Client: What is the target, and where does the binder sit on it?

Consultant: It is MarA, the bacterial multiple antibiotic resistance protein. The binder, a nanobody, sits on a largely helical surface where a hydrophobic patch lies beside acidic side chains. All structures and binding effects here are predictions, and none is measured.

Client: Here are the sequences, numbered sequentially rather than by an antibody scheme.

Target: MSRRNTDAITIHSILDWIEDNLESPLSLEKVSERSGYSKWHLQRMFKKETGHSLGQYIRSRKMTEIAQKAEGK

Starting nanobody: QVQLQESGGGLVQAGGSLRLSCAASGSTSRIYGMGWYRQAPGKEREFVAGILLGINTLYADSVKGRFTISRDNAKNTVYLQMNSLKPEDTAVYYCAVIKGFSISQLRNPNTDYAYWGQGTQVTVSS

This is the structural model for those sequences.
Amino acid sequence: MSRRNTDAITIHSILDWIEDNLESPLSLEKVSERSGYSKWHLQRMFKKETGHSLGQYIRSRKMTEIAQKAEGK
Amino acid sequence: QVQLQESGGGLVQAGGSLRLSCAASGSTSRIYGMGWYRQAPGKEREFVAGILLGINTLYADSVKGRFTISRDNAKNTVYLQMNSLKPEDTAVYYCAVIKGFSISQLRNPNTDYAYWGQGTQVTVSS
């Protein structure tokens, strides 16, 4: 298995976990603790695979969920 | 199982503008990309514009500067504002959402992880 396939599987798992835990205190620290990867490694891997910062993604996704709940969704 | 409803297509003169809308409903969790694609008669479907992870916008070179993709975070709706339209923009425009998260998955979605709308016709007369 190539490192690239492993990274993609890891990132997909992290995205799915974030979706399941939006109501919880989510942070880059929590993702690091759960995944077993350092914050630095996670951010590098996430940026490589998605083109976006993991920390900023978590904040943005939580804000979207808050907005959706405010609209009655 | 996601349902997509496109709207906003029609006939417009060259140089004109149209705004396409795509509303997603159903199981919208774990959708990491949304995009617009088009297919002209006798051609393969091509990527037009997309949003990855709700933030990262991407455009085909042929539409940069003329088209703008955006989304309404509160309503699971994505829009395509099309300005300075040309006859070569004539096509059926499809909205899609994907469970994939990479640039390549958004640009060329596999049917196994993409949900497609039925399409809306855009016709640009000269």

What holds them together?

Consultant: In CDR1, Arg30 forms salt bridges with target Asp16 and Asp20, while Tyr32 lies against target Leu15 and Glu19 and hydrogen-bonds to Leu15 and Asp16. In CDR2, Leu53 meets target Leu15, Phe46, Thr50 and Tyr57, and Ile55 rests on target His52. In CDR3, Phe101 covers target Ala8, Ile11, His12, Leu15 and Thr50.

Client: The first step is Leu58Val, in CDR2. What happens?

Consultant: Predicted binding is about the same, so the starting design remains the incumbent, the best so far. Neither side chain keeps in contact with MarA, which probably explains why the shortening matters little.

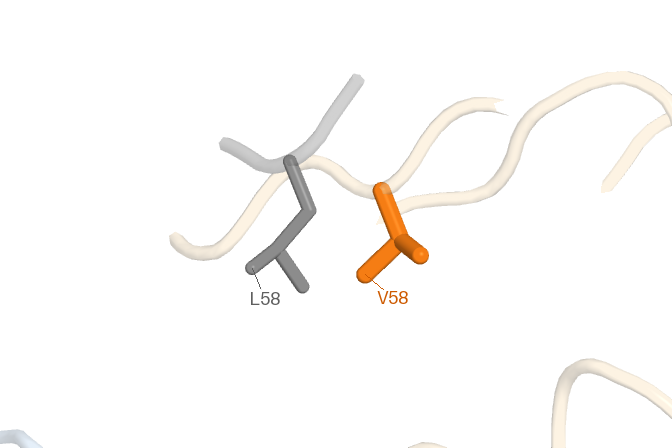
Leu58Val, with the old side chain gray and the new one orange; target residues, blue in close-ups, are too distant to appear. In every panel, a dashed line is a polar contact in that particular model; the text goes by what most predictions agree on, which may be fewer bonds.

Client: What about Ile55His/Phe101Tyr?

Consultant: It is predicted to bind worse and is dropped. Ile55 lies on target His52 and Phe101 on the hydrophobic patch, but the variant cannot be placed reliably, so its contacts are unknown. Added polarity may be costly to bury at either position.

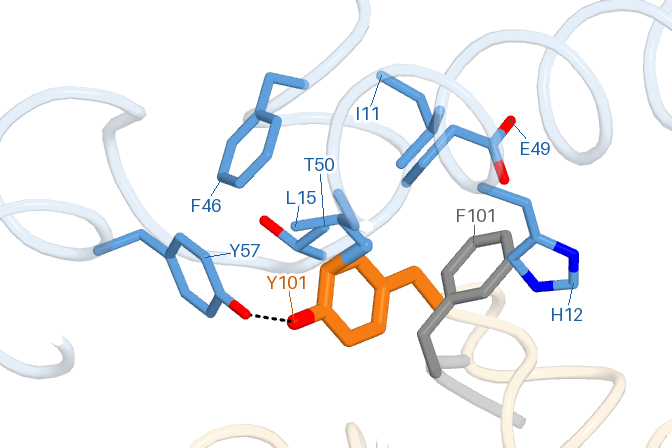
Phe101Tyr among target residues including Ile11, His12, Leu15 and Thr50.

Client: And Leu53Ile/Ile55Asn/Phe101Gln?

Consultant: This too is predicted to bind worse than the start, with no dependable arrangement on MarA. Amides replace the hydrophobic groups facing target His52 and Ile11, and the side chain facing target Phe46 changes its branching. Lost nonpolar contact is a plausible cause, though no single mutation can be blamed.

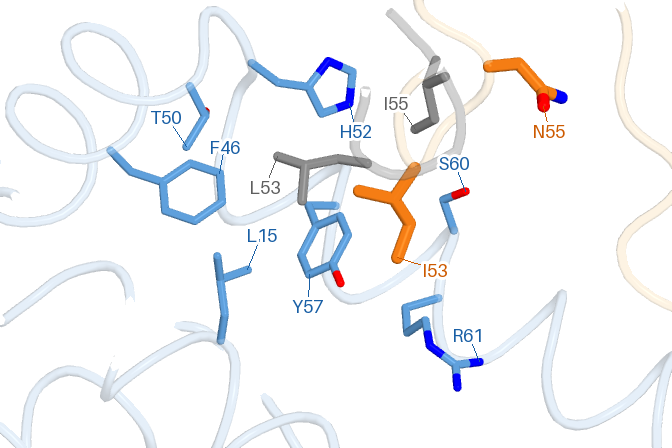
Leu53Ile/Ile55Asn overlaid on the earlier pose, near target Leu15, Phe46, His52 and Tyr57.

Client: How does Arg30Ala/Tyr32Asn/Ile55Ser fare?

Consultant: Predicted binding is worse, and the incumbent stays. The mutations remove the charge paired with target Asp16 and Asp20, the ring on target Leu15, and the hydrocarbon on target His52. Any of these losses could matter, and the new geometry is uncertain.

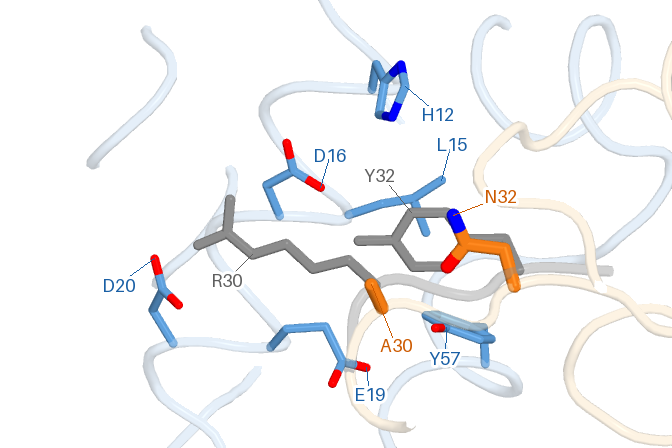
Arg30Ala/Tyr32Asn overlaid on the earlier pose, near target Leu15, Asp16, Glu19 and Asp20.

Client: What comes of Leu52Ile/Ile55Ala/Ser102Gly?

Consultant: It is predicted to bind worse, has no clear placement, and is set aside. In the incumbent, Leu52 only grazes target Thr50, as Ser102 does target Glu49. Alanine may fall short of target His52, or glycine may loosen CDR3.

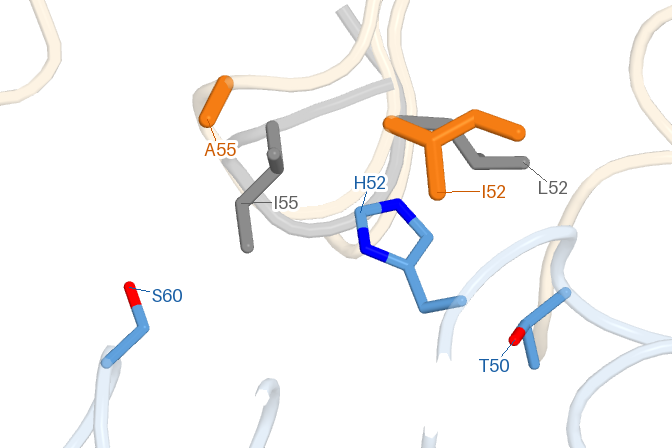
Leu52Ile/Ile55Ala with target Thr50, His52 and Ser60.

Client: And Phe101Val/Ser102Thr, both in CDR3?

Consultant: The pair is predicted to bind better and becomes the incumbent. Val101 keeps target Ile11, His12 and Leu15 but gives up Ala8 and Thr50, while Thr102 settles against target Ala8 and Glu49. Elsewhere, binder Tyr32 reaches target His12, Leu52 meets target Thr50, and Asn56 hydrogen-bonds to that threonine's backbone, though framework Ala74 leaves target Glu71. A smaller, still hydrophobic residue at 101 may let the loops seat more closely, but the credit belongs to the pair.

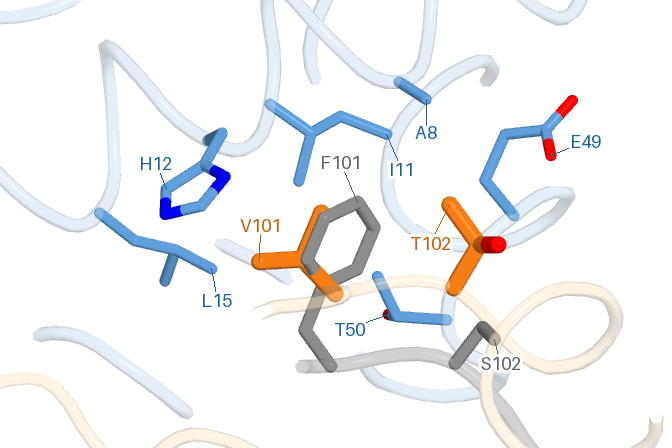
Phe101Val/Ser102Thr with target Ala8, Ile11, His12, Leu15, Glu49 and Thr50.

Client: From there, what does Tyr32Asp/Thr102Lys do?

Consultant: It is predicted to bind far worse and is not kept. No trustworthy complex emerges. Aspartate would bring negative charge toward target Asp16 and Glu19, and lysine may be too long for threonine's place by target Ala8, despite the nearby Glu49.

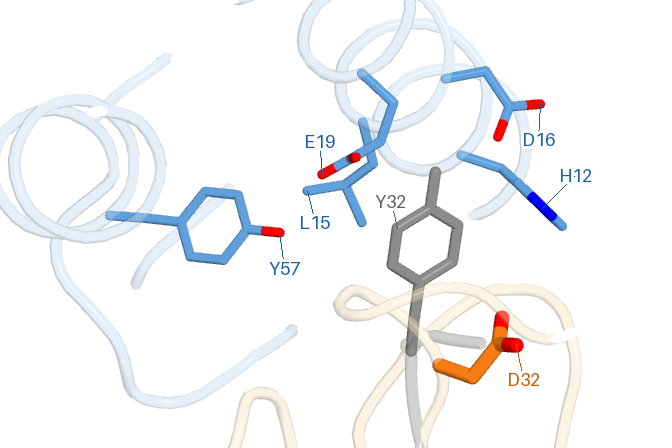
Tyr32Asp overlaid on the earlier pose, near target His12, Leu15, Asp16 and Glu19.

Client: And Arg30Asn/Thr102Lys?

Consultant: Again predicted binding is far worse, so the incumbent holds. The new contacts are unresolved, but neutral asparagine cannot replace Arg30's salt bridge to target Asp20. Thr102Lys is shared with the previous step, which makes it suspect without isolating it.

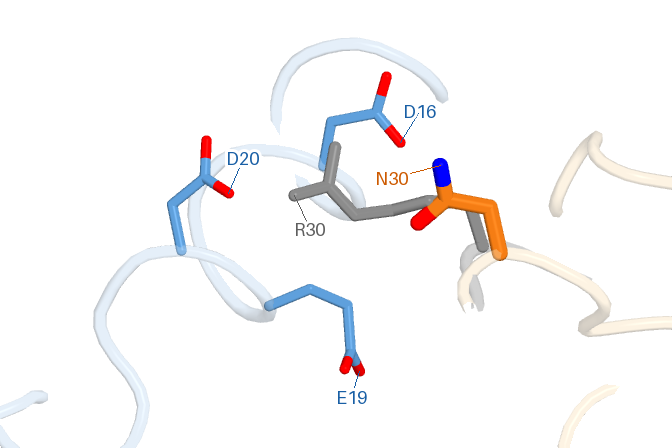
Arg30Asn overlaid on the earlier pose, near target Asp16, Glu19 and Asp20.

Client: What about Tyr32Asp alone?

Consultant: By itself it is predicted to bind far worse, and is discarded. Tyrosine spans target His12, Leu15 and Glu19 and hydrogen-bonds to Asp16 and the backbone there, whereas aspartate leaves the nanobody without a convincing position. Loss of the ring, loss of hydrogen bonds and charge repulsion could all contribute.

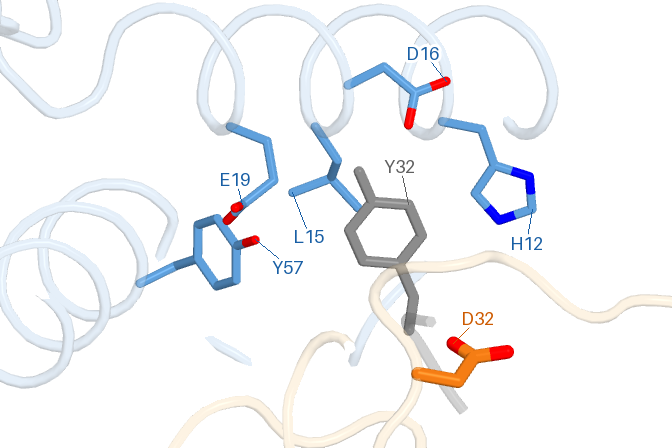
Tyr32Asp with target His12, Leu15, Asp16, Glu19 and Tyr57.

Client: And Tyr32Phe?

Consultant: Predicted binding is essentially unchanged, and the incumbent keeps tyrosine. Phenylalanine still covers target His12, Leu15 and Glu19, but the hydrogen bonds vanish, and binder Arg30 eases off target Asp16. Set beside aspartate, this suggests that the ring matters more than the hydroxyl.

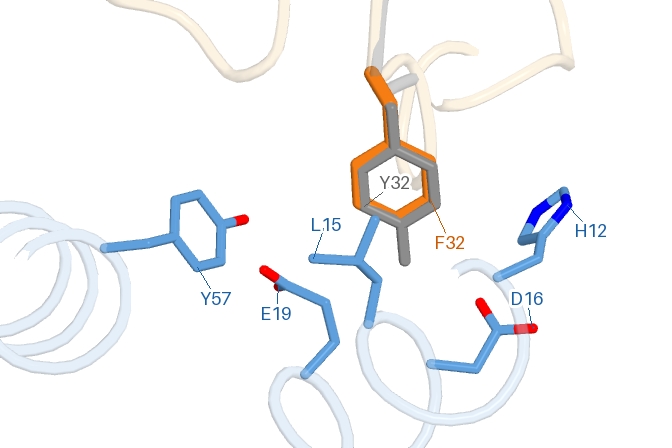
Tyr32Phe with target His12, Leu15, Asp16, Glu19 and Tyr57.

Client: What does Asn56Thr do in CDR2?

Consultant: It is predicted to bind better and is carried forward. Both residues hydrogen-bond to the backbone of target Thr50, and the only other difference is that binder Arg30 stops leaning on target Asp16. The contacts do not explain the gain.

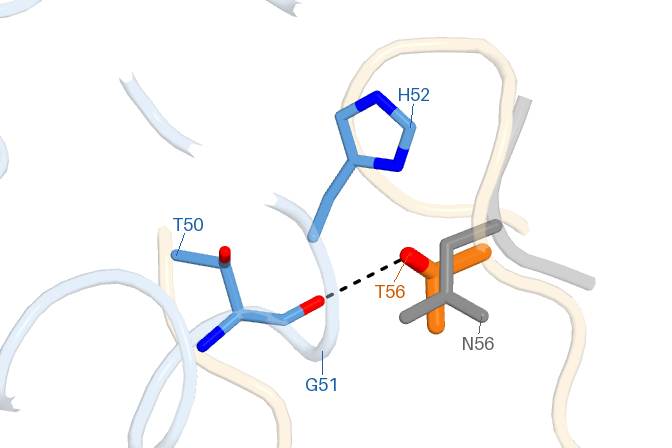
Asn56Thr with target Thr50, Gly51 and His52.

Client: How about Thr56Lys/Ile98Asn/Gln105Glu?

Consultant: This set is predicted to bind worse than the new incumbent and is dropped. Lys56 rests on target Gly51 and forfeits the backbone hydrogen bond, while position 98 has no lasting contact either way. Gln105 only brushes target Ala8, whereas Glu105 forms a salt bridge with target Arg4. However, binder Arg30 loses target Glu19, and binder Ile103 loses target Glu49. The losses apparently outweigh the new bridge.

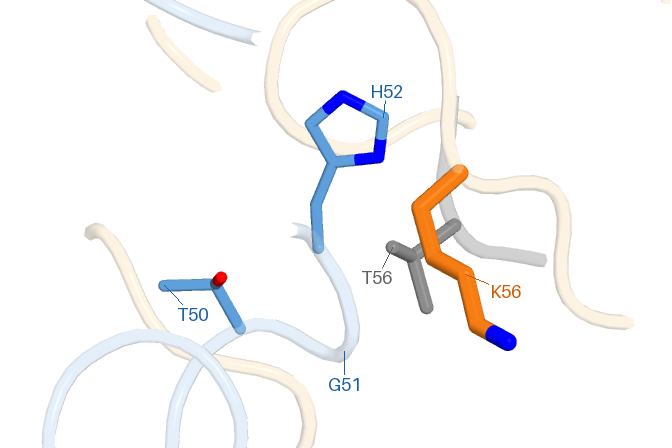
Thr56Lys with target Thr50, Gly51 and His52.

Client: And Gly33Ala/Lys99Tyr/Gln105Glu?

Consultant: Together they are predicted to bind better, and all three enter the incumbent. Where Lys99 merely skims target His12, Tyr99 lies against both His12 and Arg4, and Glu105 again pairs with that arginine. Removing a positive charge and adding a negative one plausibly suits this basic spot. Position 33 has no stable contact before or after, and the individual contributions remain unknown.

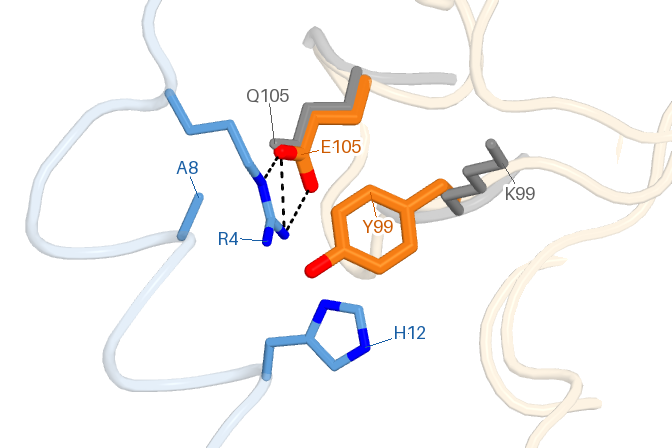
Lys99Tyr/Gln105Glu with target Arg4, Ala8 and His12.

Client: What follows from Tyr32Asp/Gly100Ser/Tyr113Ala?

Consultant: Far worse binding is predicted, so the incumbent stands. The variant has no well-defined position on MarA. In CDR3, it loses the Tyr113 ring that meets target Met1 and adds a side chain near target Arg4 and Hi12's imidazole. Given its earlier effect, Tyr32Asp could account for the result alone.

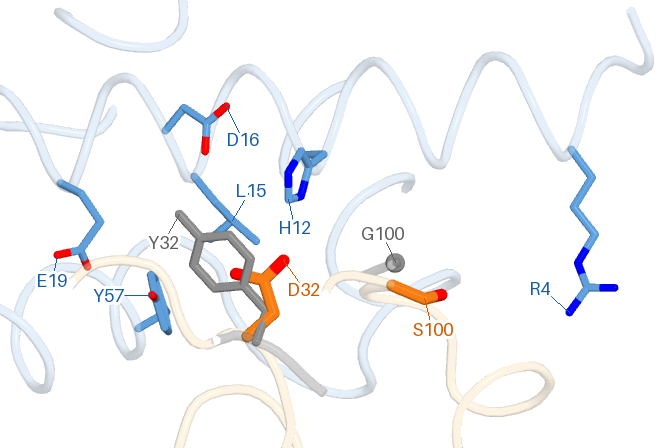
Tyr32Asp/Gly100Ser near target Arg4, His12, Leu15, Asp16 and Glu19.

Client: And Leu52Ile/Thr102Val?

Consultant: It is predicted to bind far worse and is rejected. Ile52 retains target Thr50, and Val102 retains target Ala8 and Glu49, so local contacts offer no explanation. Farther off, binder Tyr32 gains packing against target Asp16, but Tyr99 leaves target His12 and Glu105 loses its bridge to target Arg4. Altered branching or the missing hydroxyl may shift CDR3.

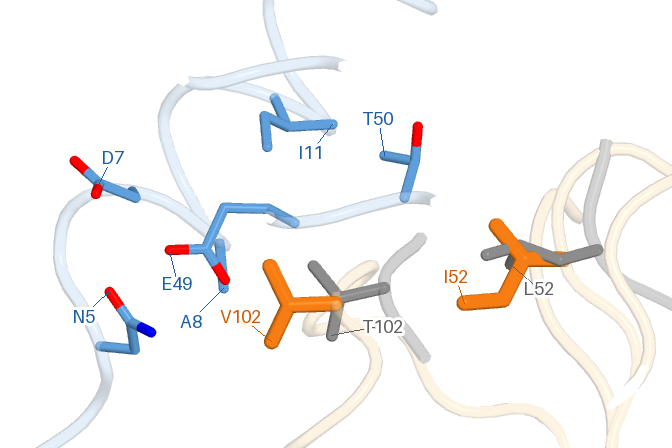
Leu52Ile/Thr102Val near target Ala8, Ile11, Glu49 and Thr50.

Client: What about Ser29Asp/Tyr32Lys/Asn110His?

Consultant: The variant is predicted to bind far worse, lacks a reliable placement, and is not adopted. In the incumbent, Ser29 hardly reaches target Glu19, and Asn110 is marginal at target Met1 and Ser2. Losing the ring at 32 is the likeliest cause, even with a positive replacement, although Asp29 could also repel target Glu19.

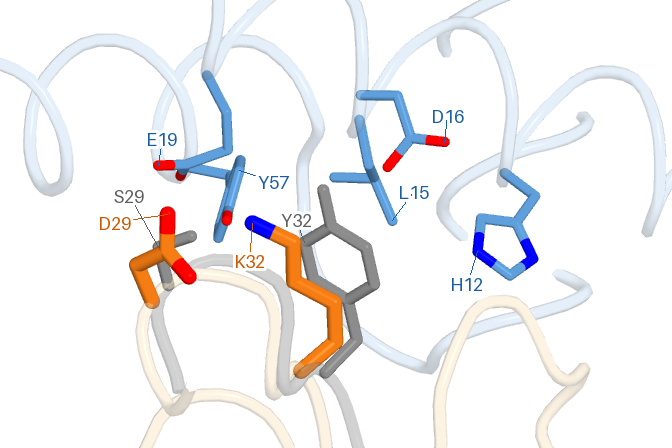
Ser29Asp/Tyr32Lys overlaid on the earlier pose, near target His12, Leu15, Asp16 and Glu19.

Client: And Tyr99Gln/Gly100Asn/Glu105Val?

Consultant: Predicted binding is far worse, leaving the incumbent in place. Gln99 loses target Arg4 and only grazes His12, Asn100 just brushes target Ala8, and Val105 cannot form the salt bridge. Binder Thr56 also loses its hydrogen bond to target Thr50. This fits a role for the grip on target Arg4, though replacing glycine may also strain the loop.

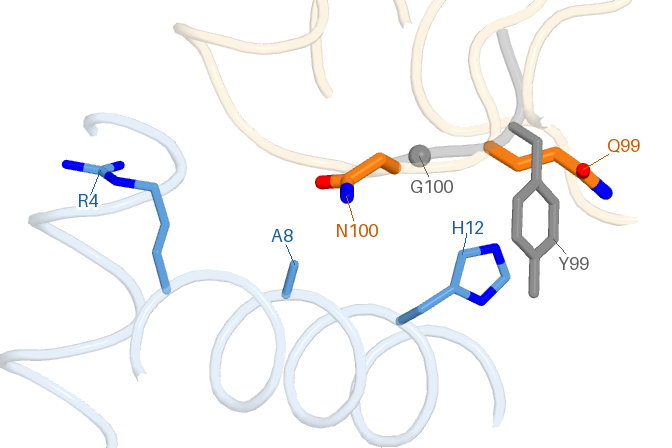
Tyr99Gln/Gly100Asn with target Arg4, Ala8 and His12.

Client: Which design is best overall?

Consultant: The one carrying Gly33Ala/Asn56Thr/Lys99Tyr/Phe101Val/Ser102Thr/Gln105Glu. It is predicted to bind far better than the start, and its interface is modelled with confidence.

Final nanobody: QVQLQESGGGLVQAGGSLRLSCAASGSTSRIYAMGWYRQAPGKEREFVAGILLGITTLYADSVKGRFTISRDNAKNTVYLQMNSLKPEDTAVYYCAVIYGVTISELRNPNTDYAYWGQGTQVTVSS

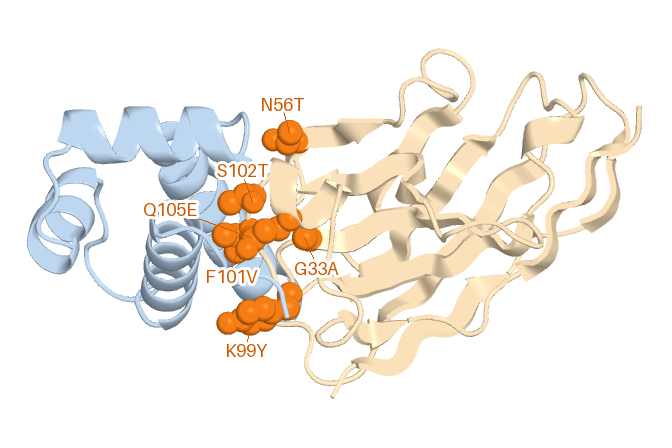
The final complex, with the target pale blue, the binder pale orange and side chains that differ from the start as orange spheres.

Client: So what does MarA want from a binder?

Consultant: The predictions favor a hydrophobic center with complementary charges at its edges. The center has an aromatic ring at binder position 32 over target His12, Leu15 and Glu19, and compact Val101 paired with Thr102. Binder Leu53 and Ile55 extend the nonpolar surface, though neither is varied alone. Threonine is preferred to asparagine at 56, bonding to the backbone of target Thr50, and binder Ile103 makes a backbone hydrogen bond with target Glu49. At the edges, Arg30 faces target Asp16 and Asp20, while Tyr99 and Glu105 engage target Arg4.

The clearest thing to avoid is aspartate in place of the ring at 32. With less certainty, because the mutations come in groups, the predictions also disfavor polar residues at 55 and 101, lysine at 32, 56 or 102, removal of either edge charge, and even the conservative pair Leu52Ile/Thr102Val.